Variants of a minibinder against an Adlercreutzia PqqD family protein

The starting design was a 93-residue minibinder that wrapped around its target, a PqqD family protein from Adlercreutzia, using a strand, two helices and a long loop. Every structure and binding outcome described here was computed, and none was measured.

Target sequence: MKTRSLAPGAYLARSGQGVSLYDADGKCFAMNKMGGSILALALTGLSAEGIADALRHYFNGTPTQSRDEVAAWLDEMEASGFLNS

Starting design: SRGEAVIGLELGPPGSGLIVILMDDPEEAERIQRRIDAAPPEEARRIIIEKLLRLLAESPEEVIRPSPPDEDEQSEEERERVARERREFAERQ

Computed backbone of the complex, before any changes:
Amino acid sequence: MKTRSLAPGAYLARSGQGVSLYDADGKCFAMNKMGGSILALALTGLSAEGIADALRHYFNGTPTQSRDEVAAWLDEMEASGFLNS
Amino acid sequence: SRGEAVIGLELGPPGSGLIVILMDDPEEAERIQRRIDAAPPEEARRIIIEKLLRLLAESPEEVIRPSPPDEDEQSEEERERVARERREFAERQ
Repeated sequence: MKTRSLAPGAYLARSGQGVSLYDADGKCFAMNKMGGSILALALTGLSAEGIADALRHYFNGTPTQSRDEVAAWLDEMEASGFLNS
Repeated sequence: SRGEAVIGLELGPPGSGLIVILMDDPEEAERIQRRIDAAPPEEARRIIIEKLLRLLAESPEEVIRPSPPDEDEQSEEERERVARERREFAERQ
């Protein structure tokens, strides 16, 4: 289990078929439904493996990201400042 | 505004982040918000995030790879309005 949070003051909203992340200054960053789903699941404290399992549950019948792919993408989000751990 | 409804959850102490979902059905939004408000923090997170995931999964678009967040240009007016709405929502909680 990993505890993760959004950057301080950030705001996550569903937008169209994907997700928008607003930072503390109100800048908007759009992401597709897969990126938004991984980000949202990360906020529940799930591990990369748990997120991959949840993706298979919610996106049944559609190929999804593996544990390693989820972990790599989350590492990118942390390095870019969108997630804190 | 008319015919619009939202559900929302602060993810911790004020300033820790917020999730907001625009809902088409105000009665459903009210029911879900009541469940969120009555639940312990971990369950409240699960409820709102589960709703988000189900809404995203309803999209027929086949998207396998997550896109990196891509900055949208916004007018100064939009940025200020969004910031005000976030403050007002947080203060009402």

The binder's second strand paired with target Ala10 and Leu12. Its second helix laid Ile49, Leu53 and Leu56 across a surface that included target Ser37, Leu41 and Tyr58. The long loop then followed the target from Met34 back to Cys28, and the third helix reached target Tyr11 and Tyr22. Each step mutated the best design so far, called the working design, and was compared with it.

In step 1, the R86M variant roughly tied with the working design on predicted affinity. Binder Arg86, in the third helix, had hydrogen-bonded to the backbone of target Gly9 and Asp23. Methionine kept only the packing against target Tyr11, suggesting that those bonds added little. The mutation was not kept.

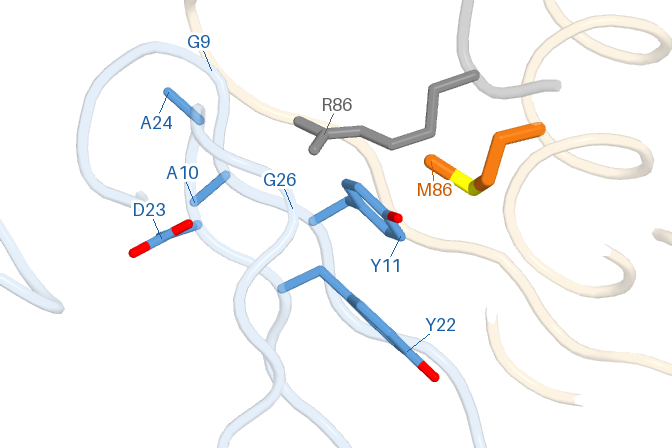
R86M near target Gly9, Tyr11 and Asp23, with the old side chain gray, the new one orange and target residues blue. Each close-up shows one of several predicted models, with close polar atoms joined by dashes; the description keeps to bonds found in a majority of the models.

In step 2, computed binding strength for G15W seemed level with the working design, which was retained. Binder Gly15, in a loop, had made a backbone hydrogen bond with target Gly9. Tryptophan instead lay against target Met1, Thr3, Arg4 and Leu43 and bonded to the backbone of the last two, with no evident net benefit.

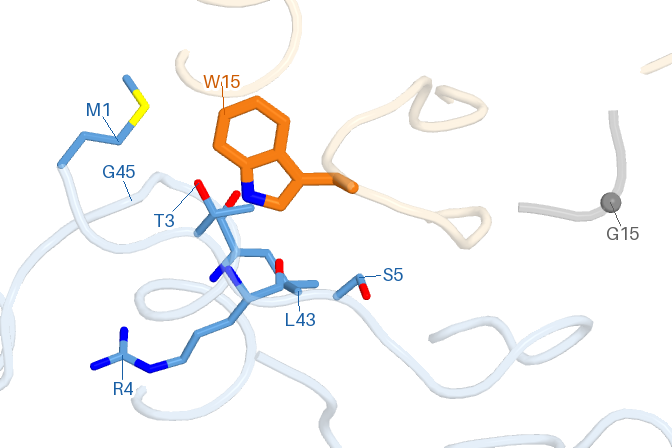
G15W near target Met1, Thr3, Arg4 and Leu43, with the old binder laid onto the new pose.

Step 3 combined G15T and R86K, whose predicted effect on binding was about null. Threonine only grazed target Arg4, Ser5 and Leu43, and the bond to Gly9 disappeared. Lysine preserved the charge and the contact with target Tyr11, but lacked arginine's hydrogen bonds, which again looked dispensable. Neither mutation was kept.

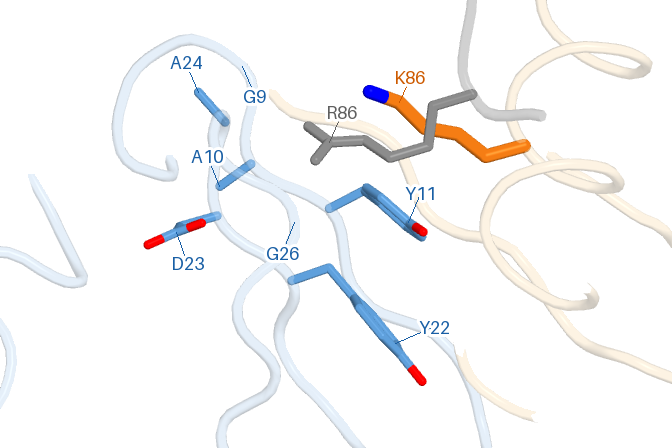
R86K beside target Gly9, Tyr11 and Asp23.

With I64L and S67T in step 4, the binder was expected to bind much as before. In the long loop, threonine reproduced serine's hydrogen bonds with target Asn32, as suits another small hydroxyl side chain. Leucine lost isoleucine's contact with target Pro63 and its backbone bond to Gln65. The working design stayed unchanged.

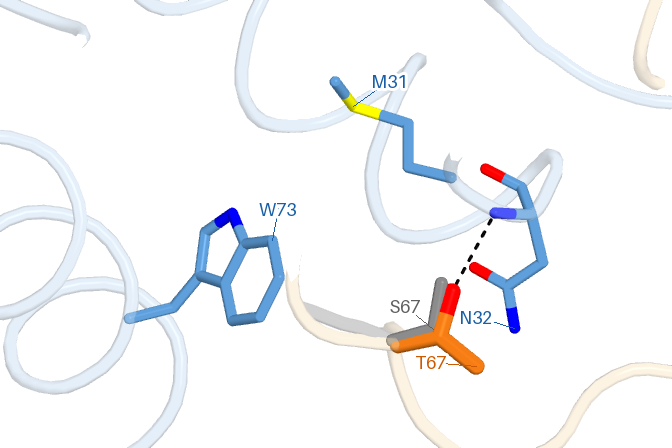
S67T beside target Met31, Asn32 and Trp73.

In step 5, R45H with L53E greatly weakened predicted affinity and was discarded. In the second helix, binder Arg45 had bonded to the backbone of target Leu43, while Leu53 had rested on target Ser37, Leu41 and Tyr58. The variant could not be placed reliably. Burying a carboxylate on that largely hydrophobic patch was a plausible cause, although the histidine may have contributed.

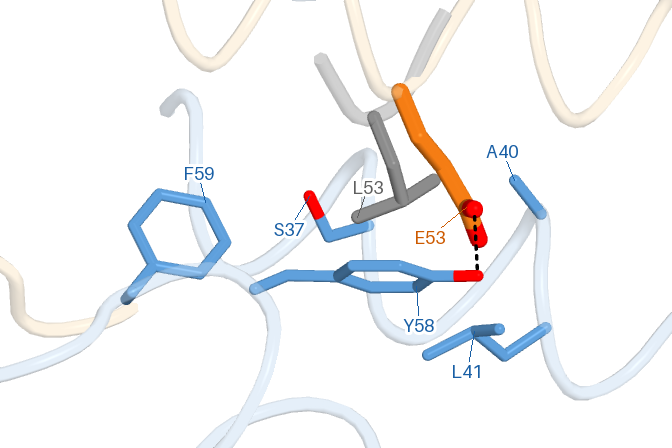
L53E with target Ser37, Leu41 and Tyr58.

Relative to the working design, R45Y with P66F in step 6 was predicted to bind far worse and was dropped. Binder Pro66 had nestled among target Met34, Ile38, Gln65 and Trp73. Phenylalanine may have crowded this site or loosened the loop, but no dependable binding geometry emerged, and the effect of replacing Arg45 could not be separated.

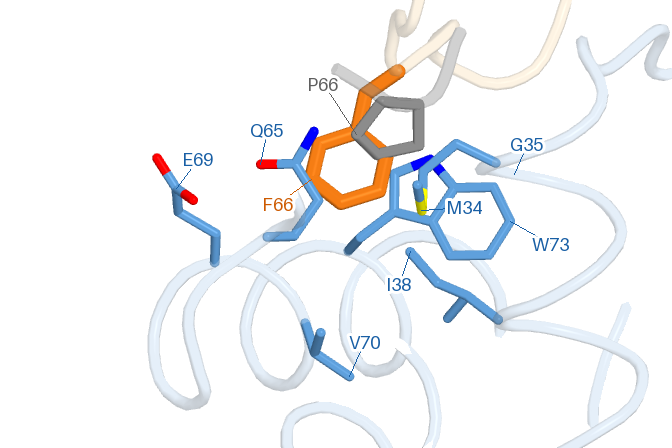
P66F with target Met34, Ile38, Gln65 and Trp73.

In step 7, the L53I variant approximately tied on modelled affinity and was not adopted. Isoleucine covered target Ser37, Leu41 and Tyr58 just as leucine had, suggesting that this patch accepted either branching pattern in a hydrophobic side chain of that size.

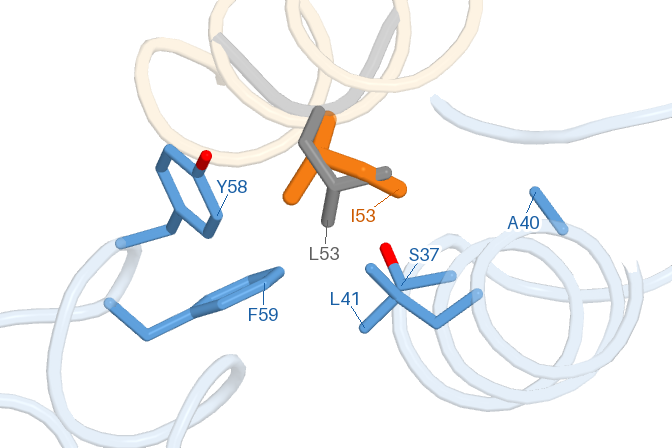
L53I beside target Ser37, Leu41 and Tyr58.

In step 8, predicted binding strength for V20A with R86M seemed level with the working design, so neither was kept. In the binder's strand, alanine gave up valine's packing on target Tyr11 but kept the backbone bond to Leu12 and added one to Arg14. Methionine behaved as in step 1. Strand pairing appeared to matter more here than side-chain size.

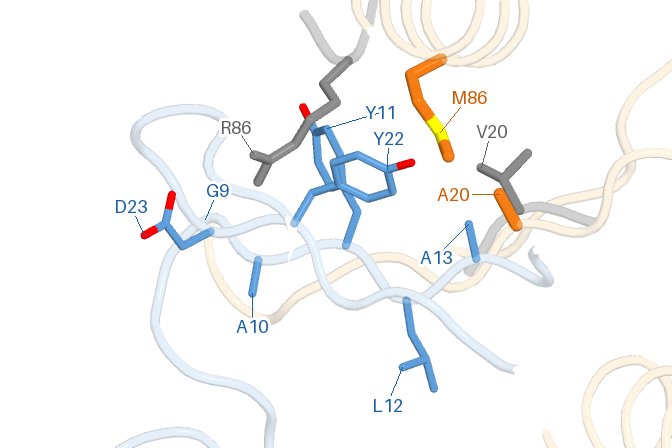
V20A and R86M around target Tyr11, Leu12 and Asp23.

For E61H in step 9, the computed effect on binding was essentially null. Binder Glu61, in the long loop, had bonded through its backbone to target Lys33, whereas histidine bonded to target Thr62. Binder Leu56 and Ser59 gained bonds to Lys33, possibly compensating. The mutation was set aside.

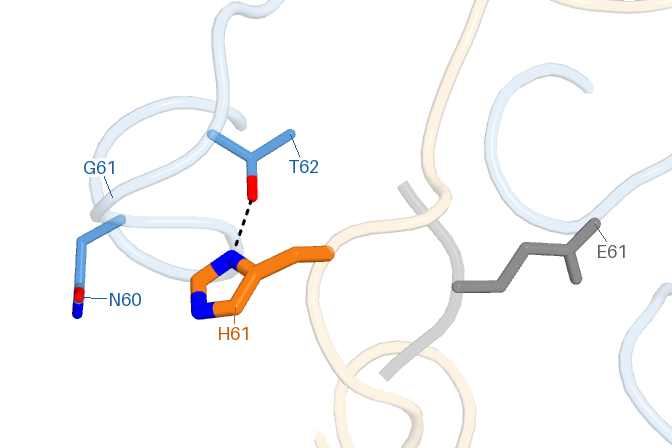
E61H near target Asn60, Gly61 and Thr62, with the old binder laid onto the new pose.

With E50W and L53A in step 10, the binder was predicted to bind far less readily, and both were discarded. Where binder Glu50 had touched target Tyr58, tryptophan also reached Leu41, Leu46 and Ala54. Alanine, however, lost target Ser37 and Tyr58 and scarcely reached Leu41. Added bulk nearby apparently could not replace the packing of Leu53, though neither mutation was tested alone.

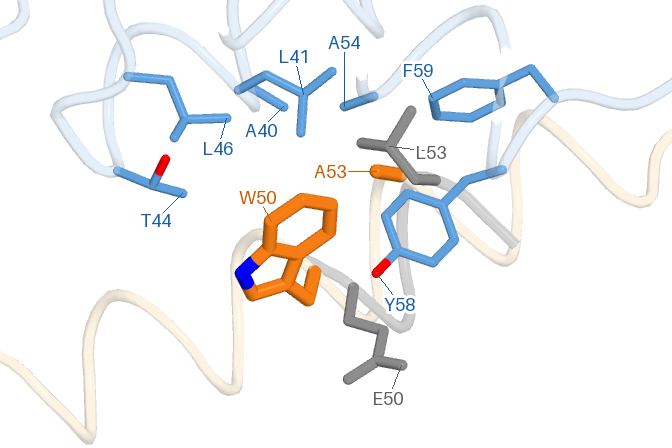
L53A and E50W near target Leu41, Leu46, Ala54 and Tyr58.

In step 11, G15F with L56S left predicted affinity about as it was, and neither was kept. Binder Leu56 had contacted target Gly18, Val19, Lys33 and Ser37, of which serine retained only Lys33. Phenylalanine exchanged glycine's backbone bond for packing on target Met1, Thr3 and Leu43 through Gly45. Either position 56 tolerated a small residue, or gains elsewhere offset the loss.

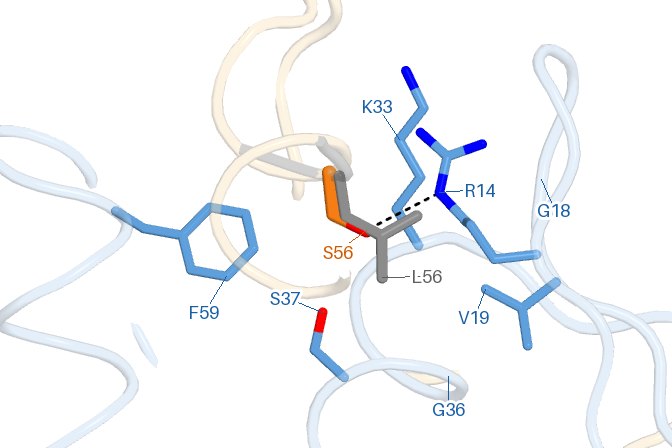
L56S beside target Gly18, Val19, Lys33 and Ser37.

Relative to the working design, D72R in step 12 was predicted to bind better. Binder Asp72, late in the long loop, had made only a backbone bond with target Cys28. Arginine preserved it, packed against Cys28 and hydrogen-bonded to target Ser20, while binder Glu71 and Gln74 gained contacts with target Lys27 and Gly26, respectively. Its length and polar tip probably let it reach across these target strands. This variant became the working design.

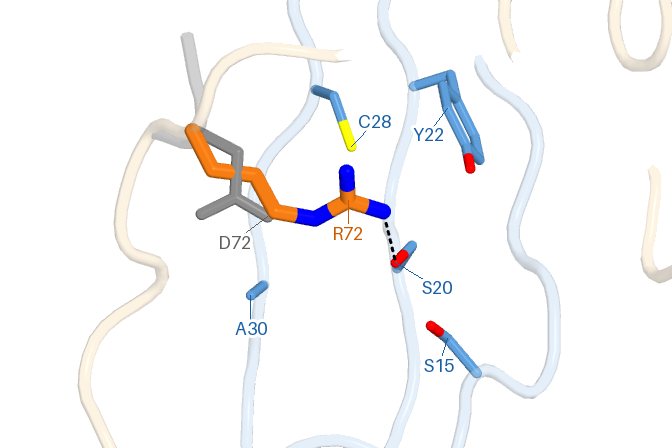
D72R beside target Ser20, Tyr22 and Cys28.

In step 13, the variant with R45L and I64G won on predicted affinity, and both mutations were carried forward. Binder Arg45 by then only brushed target Leu43, and leucine lightly touched Leu43 and Thr44. Glycine lost the backbone bond to target Gln65, while neighboring binder Val63 left target Asn32 for Phe59 and Thr62. A more flexible loop or a better hydrophobic match at position 45 could have explained the gain.

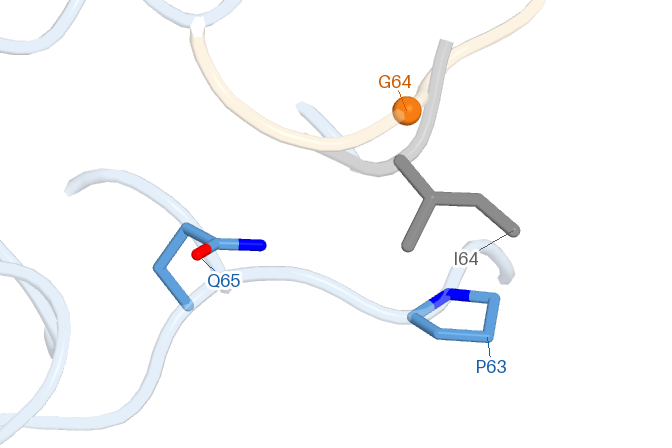
I64G near target Pro63 and Gln65.

In step 14, computed binding strength for L45H with L56Y seemed far lower than for the working design, which was retained. Histidine made only glancing contact with target Leu43. Tyrosine kept most of leucine's partners, losing target Gly18 but adding Arg14, Gly36 and Phe59. The contacts did not explain so large a decline, although the ring may have fitted poorly.

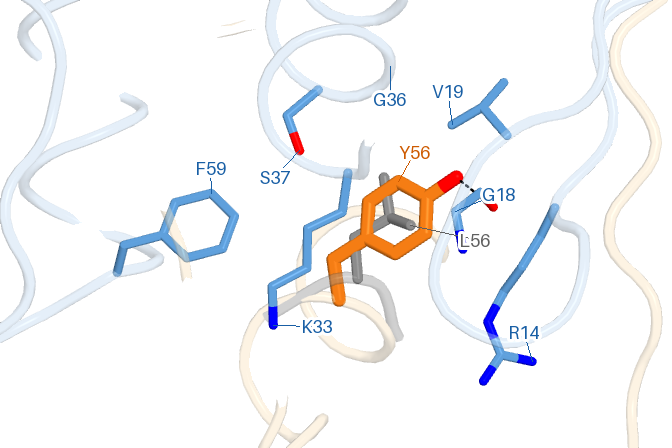
L56Y among target Arg14, Val19, Lys33, Ser37 and Phe59.

Step 15 paired I49V with E85R, and the predicted effect on binding was favorable. In the second helix, valine touched target Ala40, Leu41 and Thr44, as isoleucine had. In the third, arginine kept the packing on target Tyr11 but lost glutamate's hydrogen bond to it. These contacts did not account for the gain or assign it to either mutation. Both entered the working design.

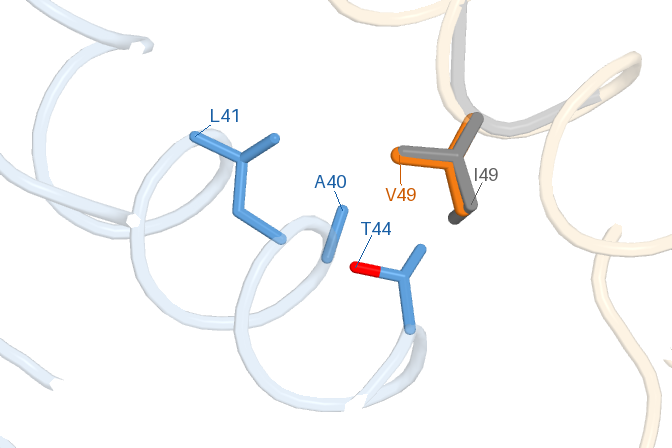
I49V beside target Ala40, Leu41 and Thr44.

With G17H and L45F in step 16, the binder was expected to bind far less readily, and neither was kept. Binder Gly17, in the loop before the strand, had skimmed target Gly9 and Ala10. Histidine bonded to the backbone of target Leu6 and Ala7, but backbone bonds from binder Gly15 to target Gly9 and from binder Val20 to target Arg14 disappeared. Disturbed strand pairing was a possible cause, though phenylalanine also lost leucine's contact with target Leu43.

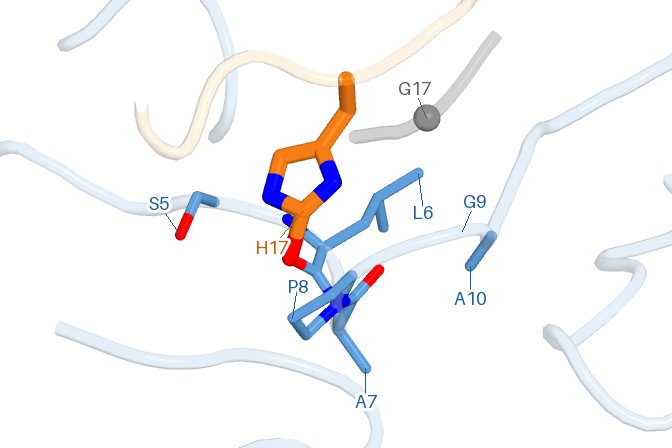
G17H near target Leu6, Ala7, Gly9 and Ala10.

In step 17, R72K with V82F weakened predicted affinity and was rejected. Binder Arg72 had by then bonded to both target Ser20 and Tyr22. Lysine kept the backbone bond to target Cys28 and touched Ala30, but made neither side-chain bond, and neighboring contacts with target Gly26 and Lys27 vanished. Phenylalanine, in the third helix, met target Tyr11 and Tyr22 as valine had. Given step 12, losing arginine's guanidinium group was the likelier cause.

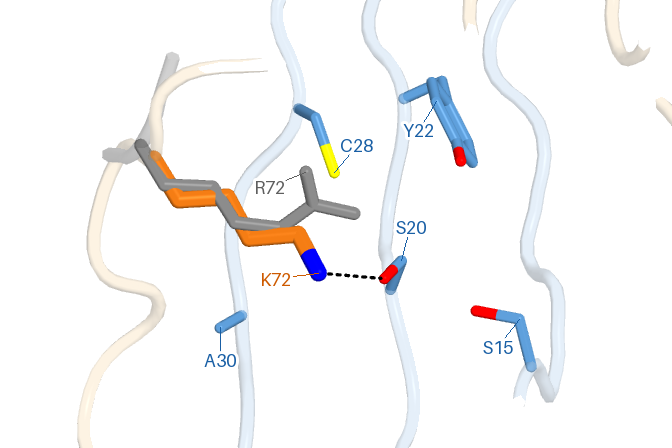
R72K beside target Ser20, Tyr22, Cys28 and Ala30.

The best design overall came from step 15 and carried R45L, I49V, I64G, D72R and E85R. It was predicted to bind far better than the starting design, with a confidently modelled interface.

Final design: SRGEAVIGLELGPPGSGLIVILMDDPEEAERIQRRIDAAPPEEALRIIVEKLLRLLAESPEEVGRPSPPDEREQSEEERERVARRRREFAERQ

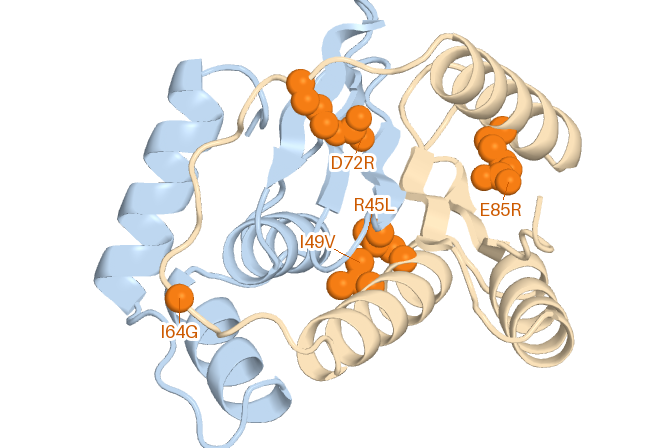
The whole final complex, with the target pale blue, the binder pale orange and side chains that differ from the start as orange spheres.

The predictions favored a binder that paired its backbone with two stretches of the target: Leu18 and Val20 along target Ala10 to Arg14, and Asp70 and Arg72 along target Ala30 and Cys28. Arginine at binder position 72, reaching target Ser20 and Tyr22, was the only improvement isolated to one mutation. Against target Leu41 and Tyr58, the models favored leucine or isoleucine at binder position 53, and the best design retained Pro66 against target Trp73 and a small hydroxyl residue at 67 beside target Asn32. Binder Leu45 with Gly64, and Val49 with Arg85, were favored as pairs, while positions 15, 20, 61 and 86 tolerated the replacements tried.

The predictions argued against glutamate or alanine at binder position 53, aromatic rings at 45, 56 and 66, histidine at 17 and lysine at 72, although each warning came from a double mutant. Extra contacts from a larger side chain were not enough, by themselves, to raise predicted affinity.